# Side-chain replacements in a minibinder against ChpT

The target is a histidine phosphotransferase ChpT C-terminal domain-containing protein from Alphaproteobacteria.

Target sequence: MSNKIQLRVAELMCSRLCHDLISPISAINNGIELMNENDEGIIDSSIELLGTSAKQALDRLSFYRVAFGLAGGGAIISWNEIRNILEIFAAERKTTIVWTREPQPPDENISHILAKLVVNIVYLAMECLPRGGVISVDNLEQKAPEPIVVRLEGPKCNLRDDVQSGLIPDLPIEQLSVRNIVAYLATSFAICLGKSLKVRDENSNSIVITIS

Starting binder sequence: SYEEKVKELLDRFEELFKKLEENEENDEIMDKLDDFLDDIGDYGSEREFQYGLYFEYLYELIKRGMYKAAEKLVEMHFDELEEIYNRVMKVLQ

Predicted structure:
């Protein structure tokens, strides 16, 4: 259908992924450069930071393989695996995720599209929490017609206008940006499930996202 | 001497990072810095991209108390780090 919009979405997803991976990878390269100076005082401390940077890169890559990629494509992905990936990614951003009415049993797989929706909704929520905070996710069990409810709370909690614009139906391709692509993806995956995504401010440090 | 210039620039970065930590709740200052670093990463020349990465790595080294490594980094990439220091100071004015 729209070849230009598909290419643009791919560009923006790659830009987000590259942007988030370049820092830990650059730190690995810089650490190796410092170790090549053969200064004993530098080598021991550089090894520790190298390990931290490598783990950070792997953890972020694991997240993006699910959020943007084909992780669990043709293959089955369990709720436990998704929860773990999300909690690790959020902890790096000073954010705790609280789950209620989770999919059961937790070692069974959830649908690929539901996984994509959850991961991108949580990513959007973290974008609203620049100082970290708490994200509460309710009713992923989906045994009743009740909506999925995501509450986010923390200092300076805010949905920026240039992020929120990604929630607009029929958004012109020129208005897609690195800042709103996650909101666009979350909306798109909700539509794939026959649902819509609504966001409202609850108070100055709190936002509620409803998928119904 | 070059060694003196390296230590002086490192001291300037330590002062800058301490001031940034003292102002971490100041949205005006932190938003300006974040916007500048994002612009360099997204739209900067290869040189700007590179010294942005050195700036972030230097911050991490100093935050972890790895001062010998920080001094070596400044020694190895003095021109790049001096340039981004001056750019950041202009942005924060």
């Amino acid at each position: 259908m729209s070849n230009k919009i598909q290419l643009r979405v791919a560009e923006l997803m790659c830009s987000r992924l590259c942007h988030d991976l370049i820092s830990p990878i650059s730190a690995i390269n810089n650490g190796i450069e410092l170790m090549n100076e053969n200064d004993e005082g530098i080598i021991d401390s550089s090894i520790e930071l190298l390990g931290t940077s490598a783990k950070q890169a792997l953890d972020r890559l694991s997240f993006y393989r699910v959020a943007f990629g084909l992780a669990g494509g043709g293959a089955i992905i369990s709720w436990n695996e998704i929860r773990n990936i999300l909690e690790i990614f959020a902890a790096e951003r000073k954010t705790t995720i609280v789950w209620t009415r989770e999919p059961q049993p937790p070692d069974e797989n959830i649908s690929h599209i539901l996984a994509k929706l959850v991961v991108n909704i949580v990513y959007l929520a973290m974008e609203c929490l620049p100082r970290g905070g708490v994200i509460s996710v309710d009713n992923l069990e989906q045994k009743a017609p009740e909506p999925i409810v995501v509450r986010l709370e923390g200092p300076k909690c805010n949905l920026r206008d240039d992020v929120q614009s990604g929630l607009i139906p029929d958004l012109p391709i020129e208005q897609l940006s690195v800042r709103n692509i996650v909101a666009y993806l979350a909306t798109s995956f909700a539509i794939c499930l026959g649902k819509s995504l609504k966001v409202r401010d609850e108070n100055s440090n709190s936002i509620v996202i409803t998928i119904s | 001497s070059y060694e003196e210039k390296v230590k002086e620039l490192l001291d300037r970065f330590e002062e800058l990072f301490k001031k940034l930590e003292e102002n971490e709740e100041n949205d005006e200052i932190m938003d300006k810095l974040d916007d500048f670093l994002d612009d360099i990463g997204d739209y900067g020349s290869e040189r700007e991209f590179q010294y942005g990465l050195y700036f972030e790595y230097l911050y991490e080294l100093i935050k972890r108390g790895m001062y010998k490594a920080a001094e070596k980094l400044v020694e190895m990439h003095f021109d790049e780090l001096e340039e981004i220091y001056n750019r950041v100071m202009k942005v924060l004015q």

All structures and binding changes described here are computational predictions, not experimental observations.

## 1. Asp42Tyr

The binder mutant Asp42Tyr has higher predicted affinity than the starting design. In helix 2, Asp42 only grazes target His19, whereas tyrosine lies against target Ser15, Arg16, His19 and Val178. The ring probably covers a surface that the short carboxylate cannot. Salt bridges also appear from binder Asp35 and Asp39 to target Arg160 and Arg179, respectively. This mutant becomes the reference, the best design so far, on which further replacements are made.

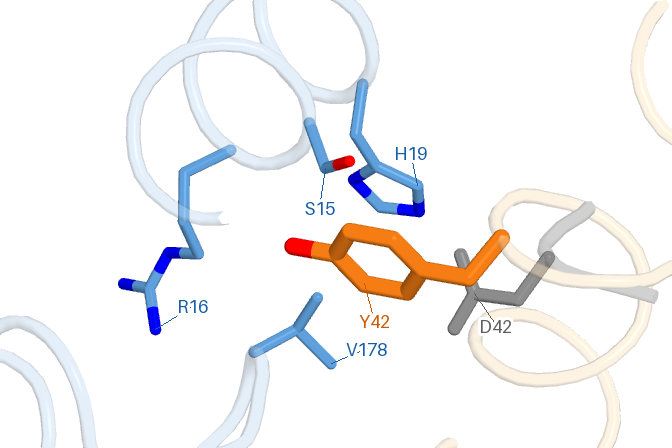
Asp42Tyr, with the old side chain in gray, the new one in orange, and target Ser15, Arg16, His19 and Val178 in blue. These views use one predicted model apiece and draw its polar contacts as dashes; the text follows the consensus of the predictions, so the two can differ.

## 2. Tyr57Phe

With Tyr57Phe, the binder is expected to bind far less strongly than the reference. Tyr57, in helix 3, rests against target Ala27, Asn30, Leu34 and Leu49, but the mutant cannot be placed reliably on the target. Only a hydroxyl is removed, which suggests an important polar interaction. One candidate is the hydrogen bond to the backbone of target Gly31 seen in the starting design, although it is not evident in the current reference. Tyrosine stays.

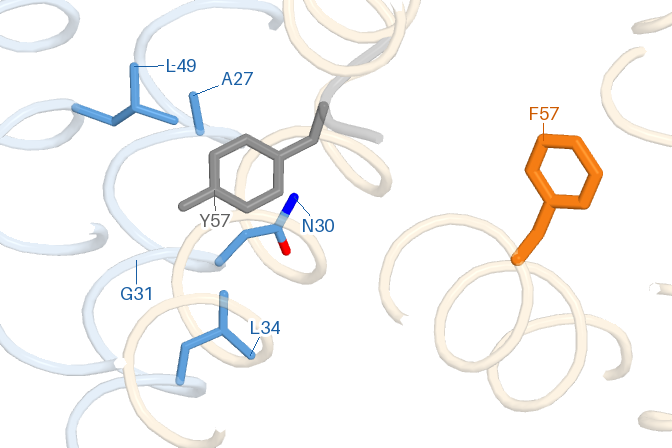
Tyr57Phe laid onto the reference pose, with target Ala27, Asn30, Gly31, Leu34 and Leu49.

## 3. Leu73Ile

Assessed for target binding, the Leu73Ile mutant is computed to be about as strong as the reference. Leucine in helix 4 scarcely reaches target Leu34, and its isomer makes fuller contact. Meanwhile, binder Met66 and Lys68 lose packing against target Glu48 and Asp39, respectively, perhaps offsetting any gain. The replacement is not kept.

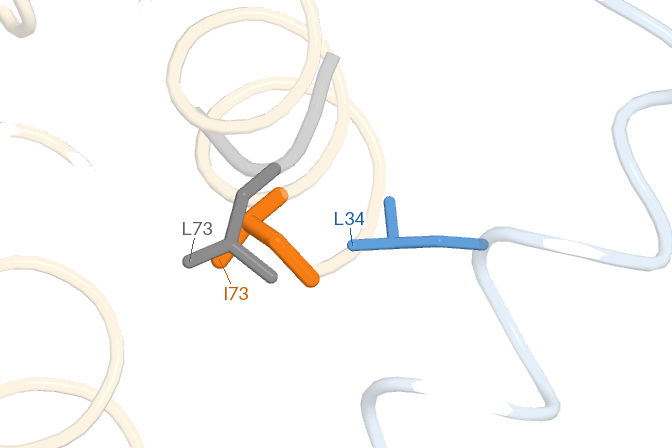
Leu73Ile beside target Leu34.

## 4. Met30Leu

In the Met30Leu mutant, predicted recognition of the target is essentially intact. Both hydrophobic side chains merely brush target Arg131 from helix 2, so neither seems to contribute much. The reference stands.

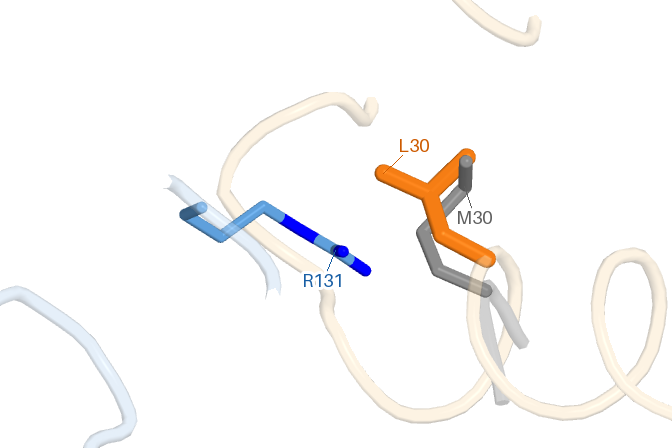
Met30Leu near target Arg131.

## 5. Lys68Leu

The Lys68Leu mutant roughly matches the reference in modelled affinity. Lys68, in helix 4, contacts target Ile42 and forms a salt bridge with target Asp39. Leucine retains only a glancing contact with Ile42, so the ion pair appears dispensable, as solvent-exposed pairs often are. The reference keeps lysine.

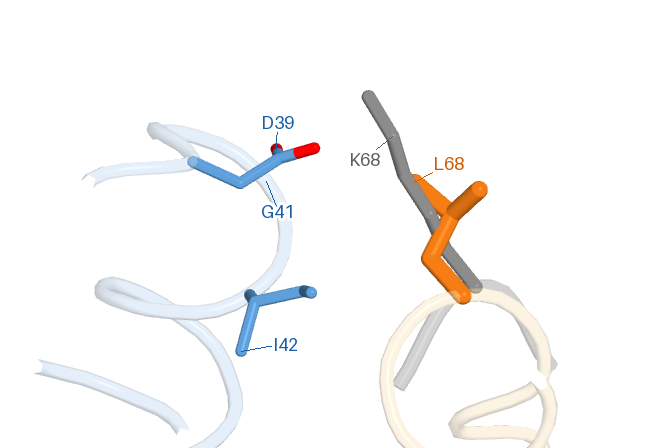
Lys68Leu with target Asp39, Gly41 and Ile42.

## 6. Leu73Phe

Given the Leu73Phe replacement, the binder is predicted to bind more strongly. Where leucine hardly meets target Leu34, phenylalanine packs against both Leu34 and Asn30, target residues also engaged by binder Tyr57. Since isoleucine brings no gain, the benefit probably comes from the ring's greater reach and area. This mutant becomes the reference.

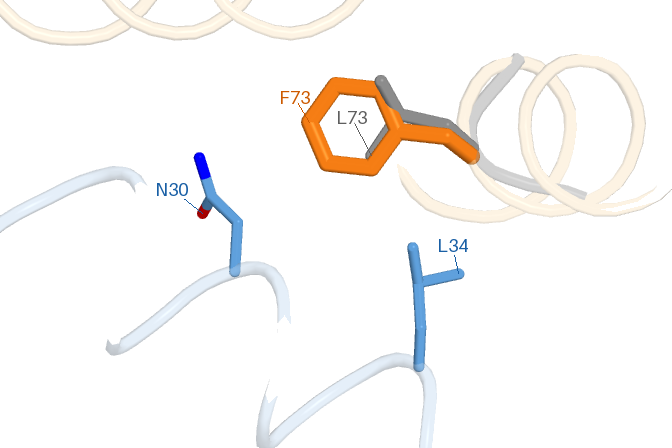
Leu73Phe with target Asn30 and Leu34.

## 7. Arg87Met

When its binding is modelled, the Arg87Met mutant holds the target about as strongly as the reference. This helix 5 position makes no lasting target contact with either side chain, which likely explains why its charge matters little. The replacement is set aside.

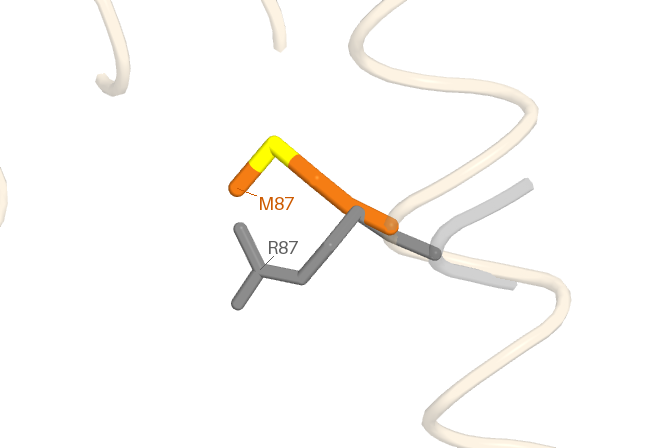
Arg87Met, with no target residue close enough to be drawn.

## 8. Tyr51Ala

Computed recognition is largely unchanged in the Tyr51Ala mutant. Although helix 3 supplies much of the interface, neither tyrosine nor alanine here engages the target consistently. A backbone hydrogen bond appears between binder Glu25 and target Lys156 without evident benefit. Tyr51 remains.

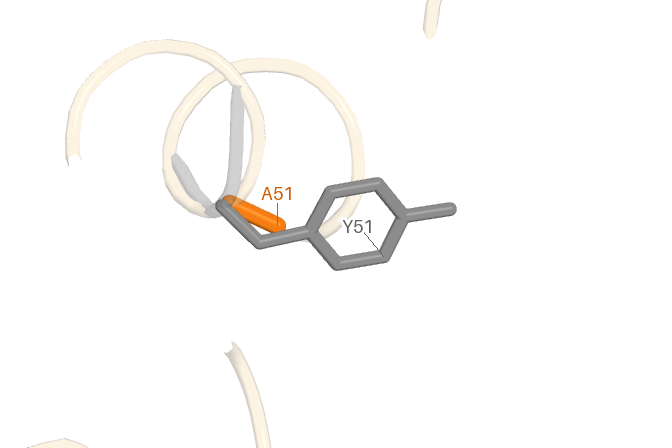
Tyr51Ala, with no target residue near enough to show.

## 9. Asp35Ala

For Asp35Ala, predicted affinity is about level with the reference. Alanine removes the salt bridge from this helix 2 position to target Arg160 and makes no steady contact of its own. Elsewhere, binder Glu24 trades a backbone hydrogen bond to target Arg131 for a salt bridge with target Lys94. The lost bridge may be either minor or compensated. Aspartate is retained.

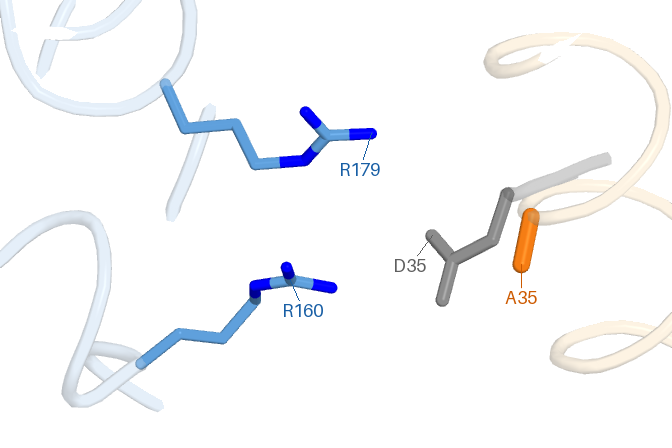
Asp35Ala with target Arg160 and Arg179.

## 10. Phe49Leu

Carrying Phe49Leu, the binder is expected to bind more strongly than the reference. Phe49, in helix 3, lies against target Ile22, whereas leucine has no persistent target contact. The contacts therefore do not explain the gain, though a smaller side chain might let neighbouring residues settle more easily. This mutant becomes the reference.

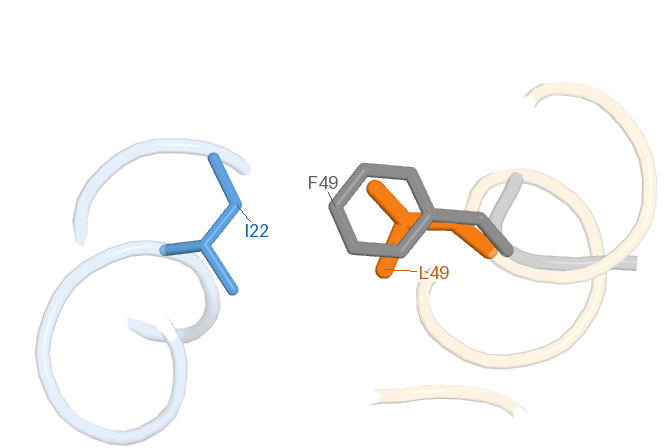
Phe49Leu near target Ile22.

## 11. Tyr57Ser

Evaluated against the target, the Tyr57Ser mutant is predicted to bind less strongly than the reference. Tyrosine packs against target Ala27, Asn30, Leu34 and Leu49 and hydrogen-bonds to the backbone of Gly31. Serine offers only a hydrogen bond to target Asn30, and new contacts from binder Leu61 to target Leu34 and from binder Arg64 to target Thr52 do not make up the difference.

Together with Tyr57Phe, this suggests that the site needs both a ring and a hydroxyl held at its far end. Tyrosine again stays.

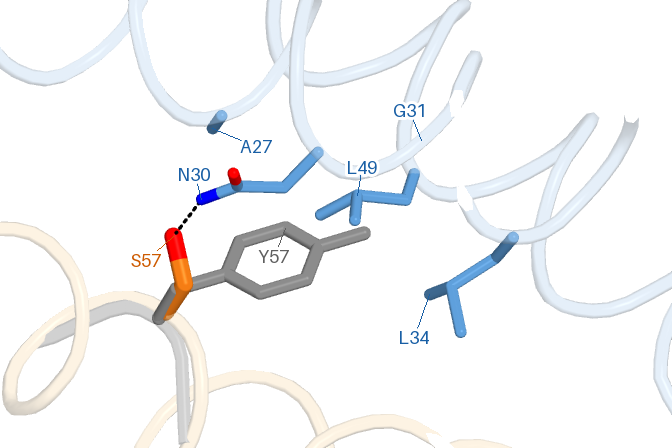
Tyr57Ser with target Ala27, Asn30, Gly31, Leu34 and Leu49.

## 12. Tyr42Phe

In the Tyr42Phe mutant, modelled recognition is about the same. Phenylalanine covers target Ser15, Arg16, His19 and Val178 just as tyrosine does. In contrast to position 57, the ring alone seems sufficient here. The reference keeps Tyr42.

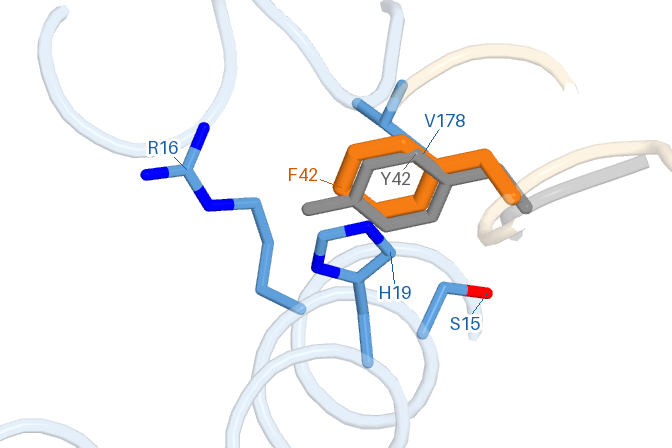
Tyr42Phe with target Ser15, Arg16, His19 and Val178.

## 13. Lys68Arg

The Lys68Arg mutant has a computed affinity close to that of the reference. Arginine preserves the positive charge, the salt bridge to target Asp39 and the packing against target Ile42. With lysine, leucine and arginine all faring alike, this position appears permissive. The replacement is not carried forward.

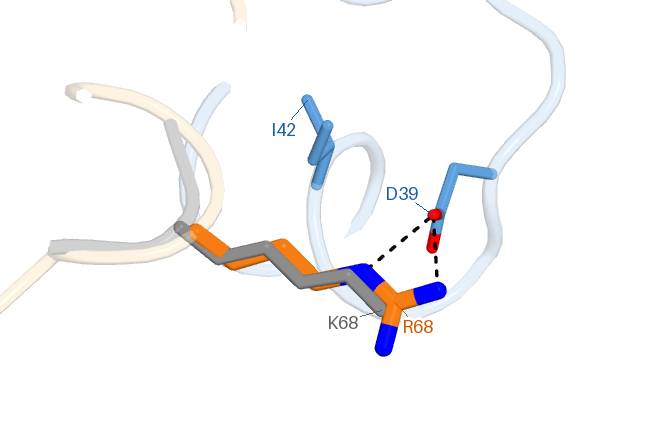
Lys68Arg with target Asp39 and Ile42.

## 14. Asp27Tyr

If the binder receives Asp27Tyr, it is predicted to bind about as strongly as before. Asp27, in helix 2, forms salt bridges with target Arg131 and Lys156, while tyrosine packs against both. Binder Asp31 and Asp34 now pair with Arg131, and binder Glu24 loses its hydrogen bond to that residue. These exchanges may roughly cancel, and the reference is unchanged.

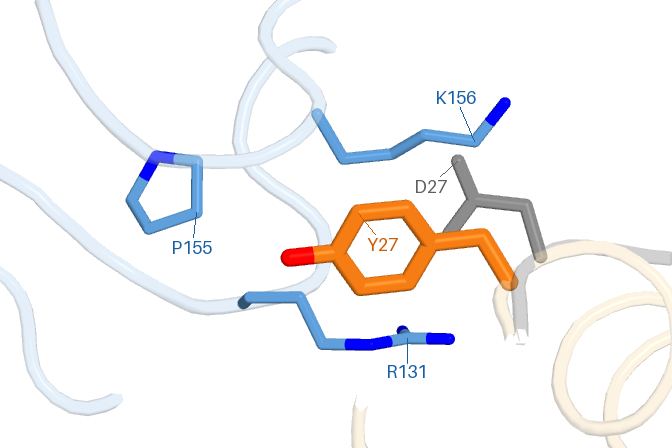
Asp27Tyr with target Arg131, Pro155 and Lys156.

## 15. Asp35Gln

Judged by predicted binding, the Asp35Gln mutant is about as strong as the reference. Asp35 now bridges to both target Arg160 and Arg179, which neutral glutamine only skims. As with alanine, losing this charge appears to cost little. The replacement is not adopted.

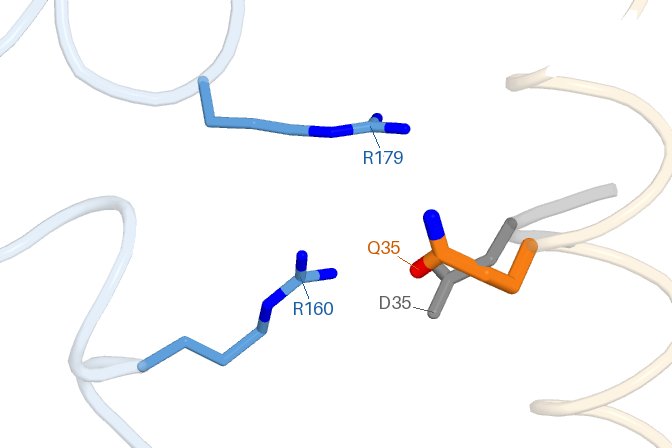
Asp35Gln with target Arg160 and Arg179.

## The final design and the target's preferences

The best design of the series combines Asp42Tyr, Phe49Leu and Leu73Phe. It has a confidently modelled interface and is predicted to bind far better than the starting design.

Final binder sequence: SYEEKVKELLDRFEELFKKLEENEENDEIMDKLDDFLDDIGYYGSERELQYGLYFEYLYELIKRGMYKAAEKFVEMHFDELEEIYNRVMKVLQ

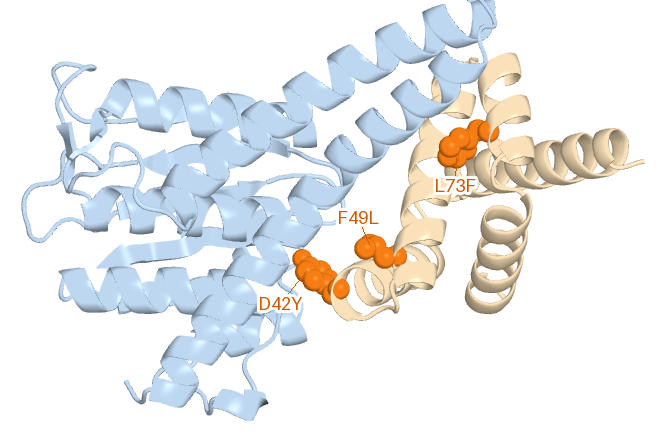
The whole final complex, with the target in pale blue, the binder in pale orange and the side chains that differ from the start as orange spheres.

The predictions favor aromatic side chains against the target's helical surface. Binder position 57 is best as tyrosine, which combines packing with a hydrogen bond to the backbone of target Gly31. Position 73 favors phenylalanine over leucine or isoleucine against target Asn30 and Leu34. Position 42 accepts tyrosine or phenylalanine over the patch around target Arg16 and His19. Binder Leu53, Tyr54, Glu56 and Lys72 also line the interface, but their preferences are untested.

The salt bridges from binder positions 27, 35 and 68 can each be given up at little predicted cost, and the replacements tried at 30, 51 and 87 offer no gain. The predictions argue against removing either the ring or the hydroxyl of Tyr57, leaving aspartate at 42, or choosing phenylalanine at 49, where the smaller leucine fares better.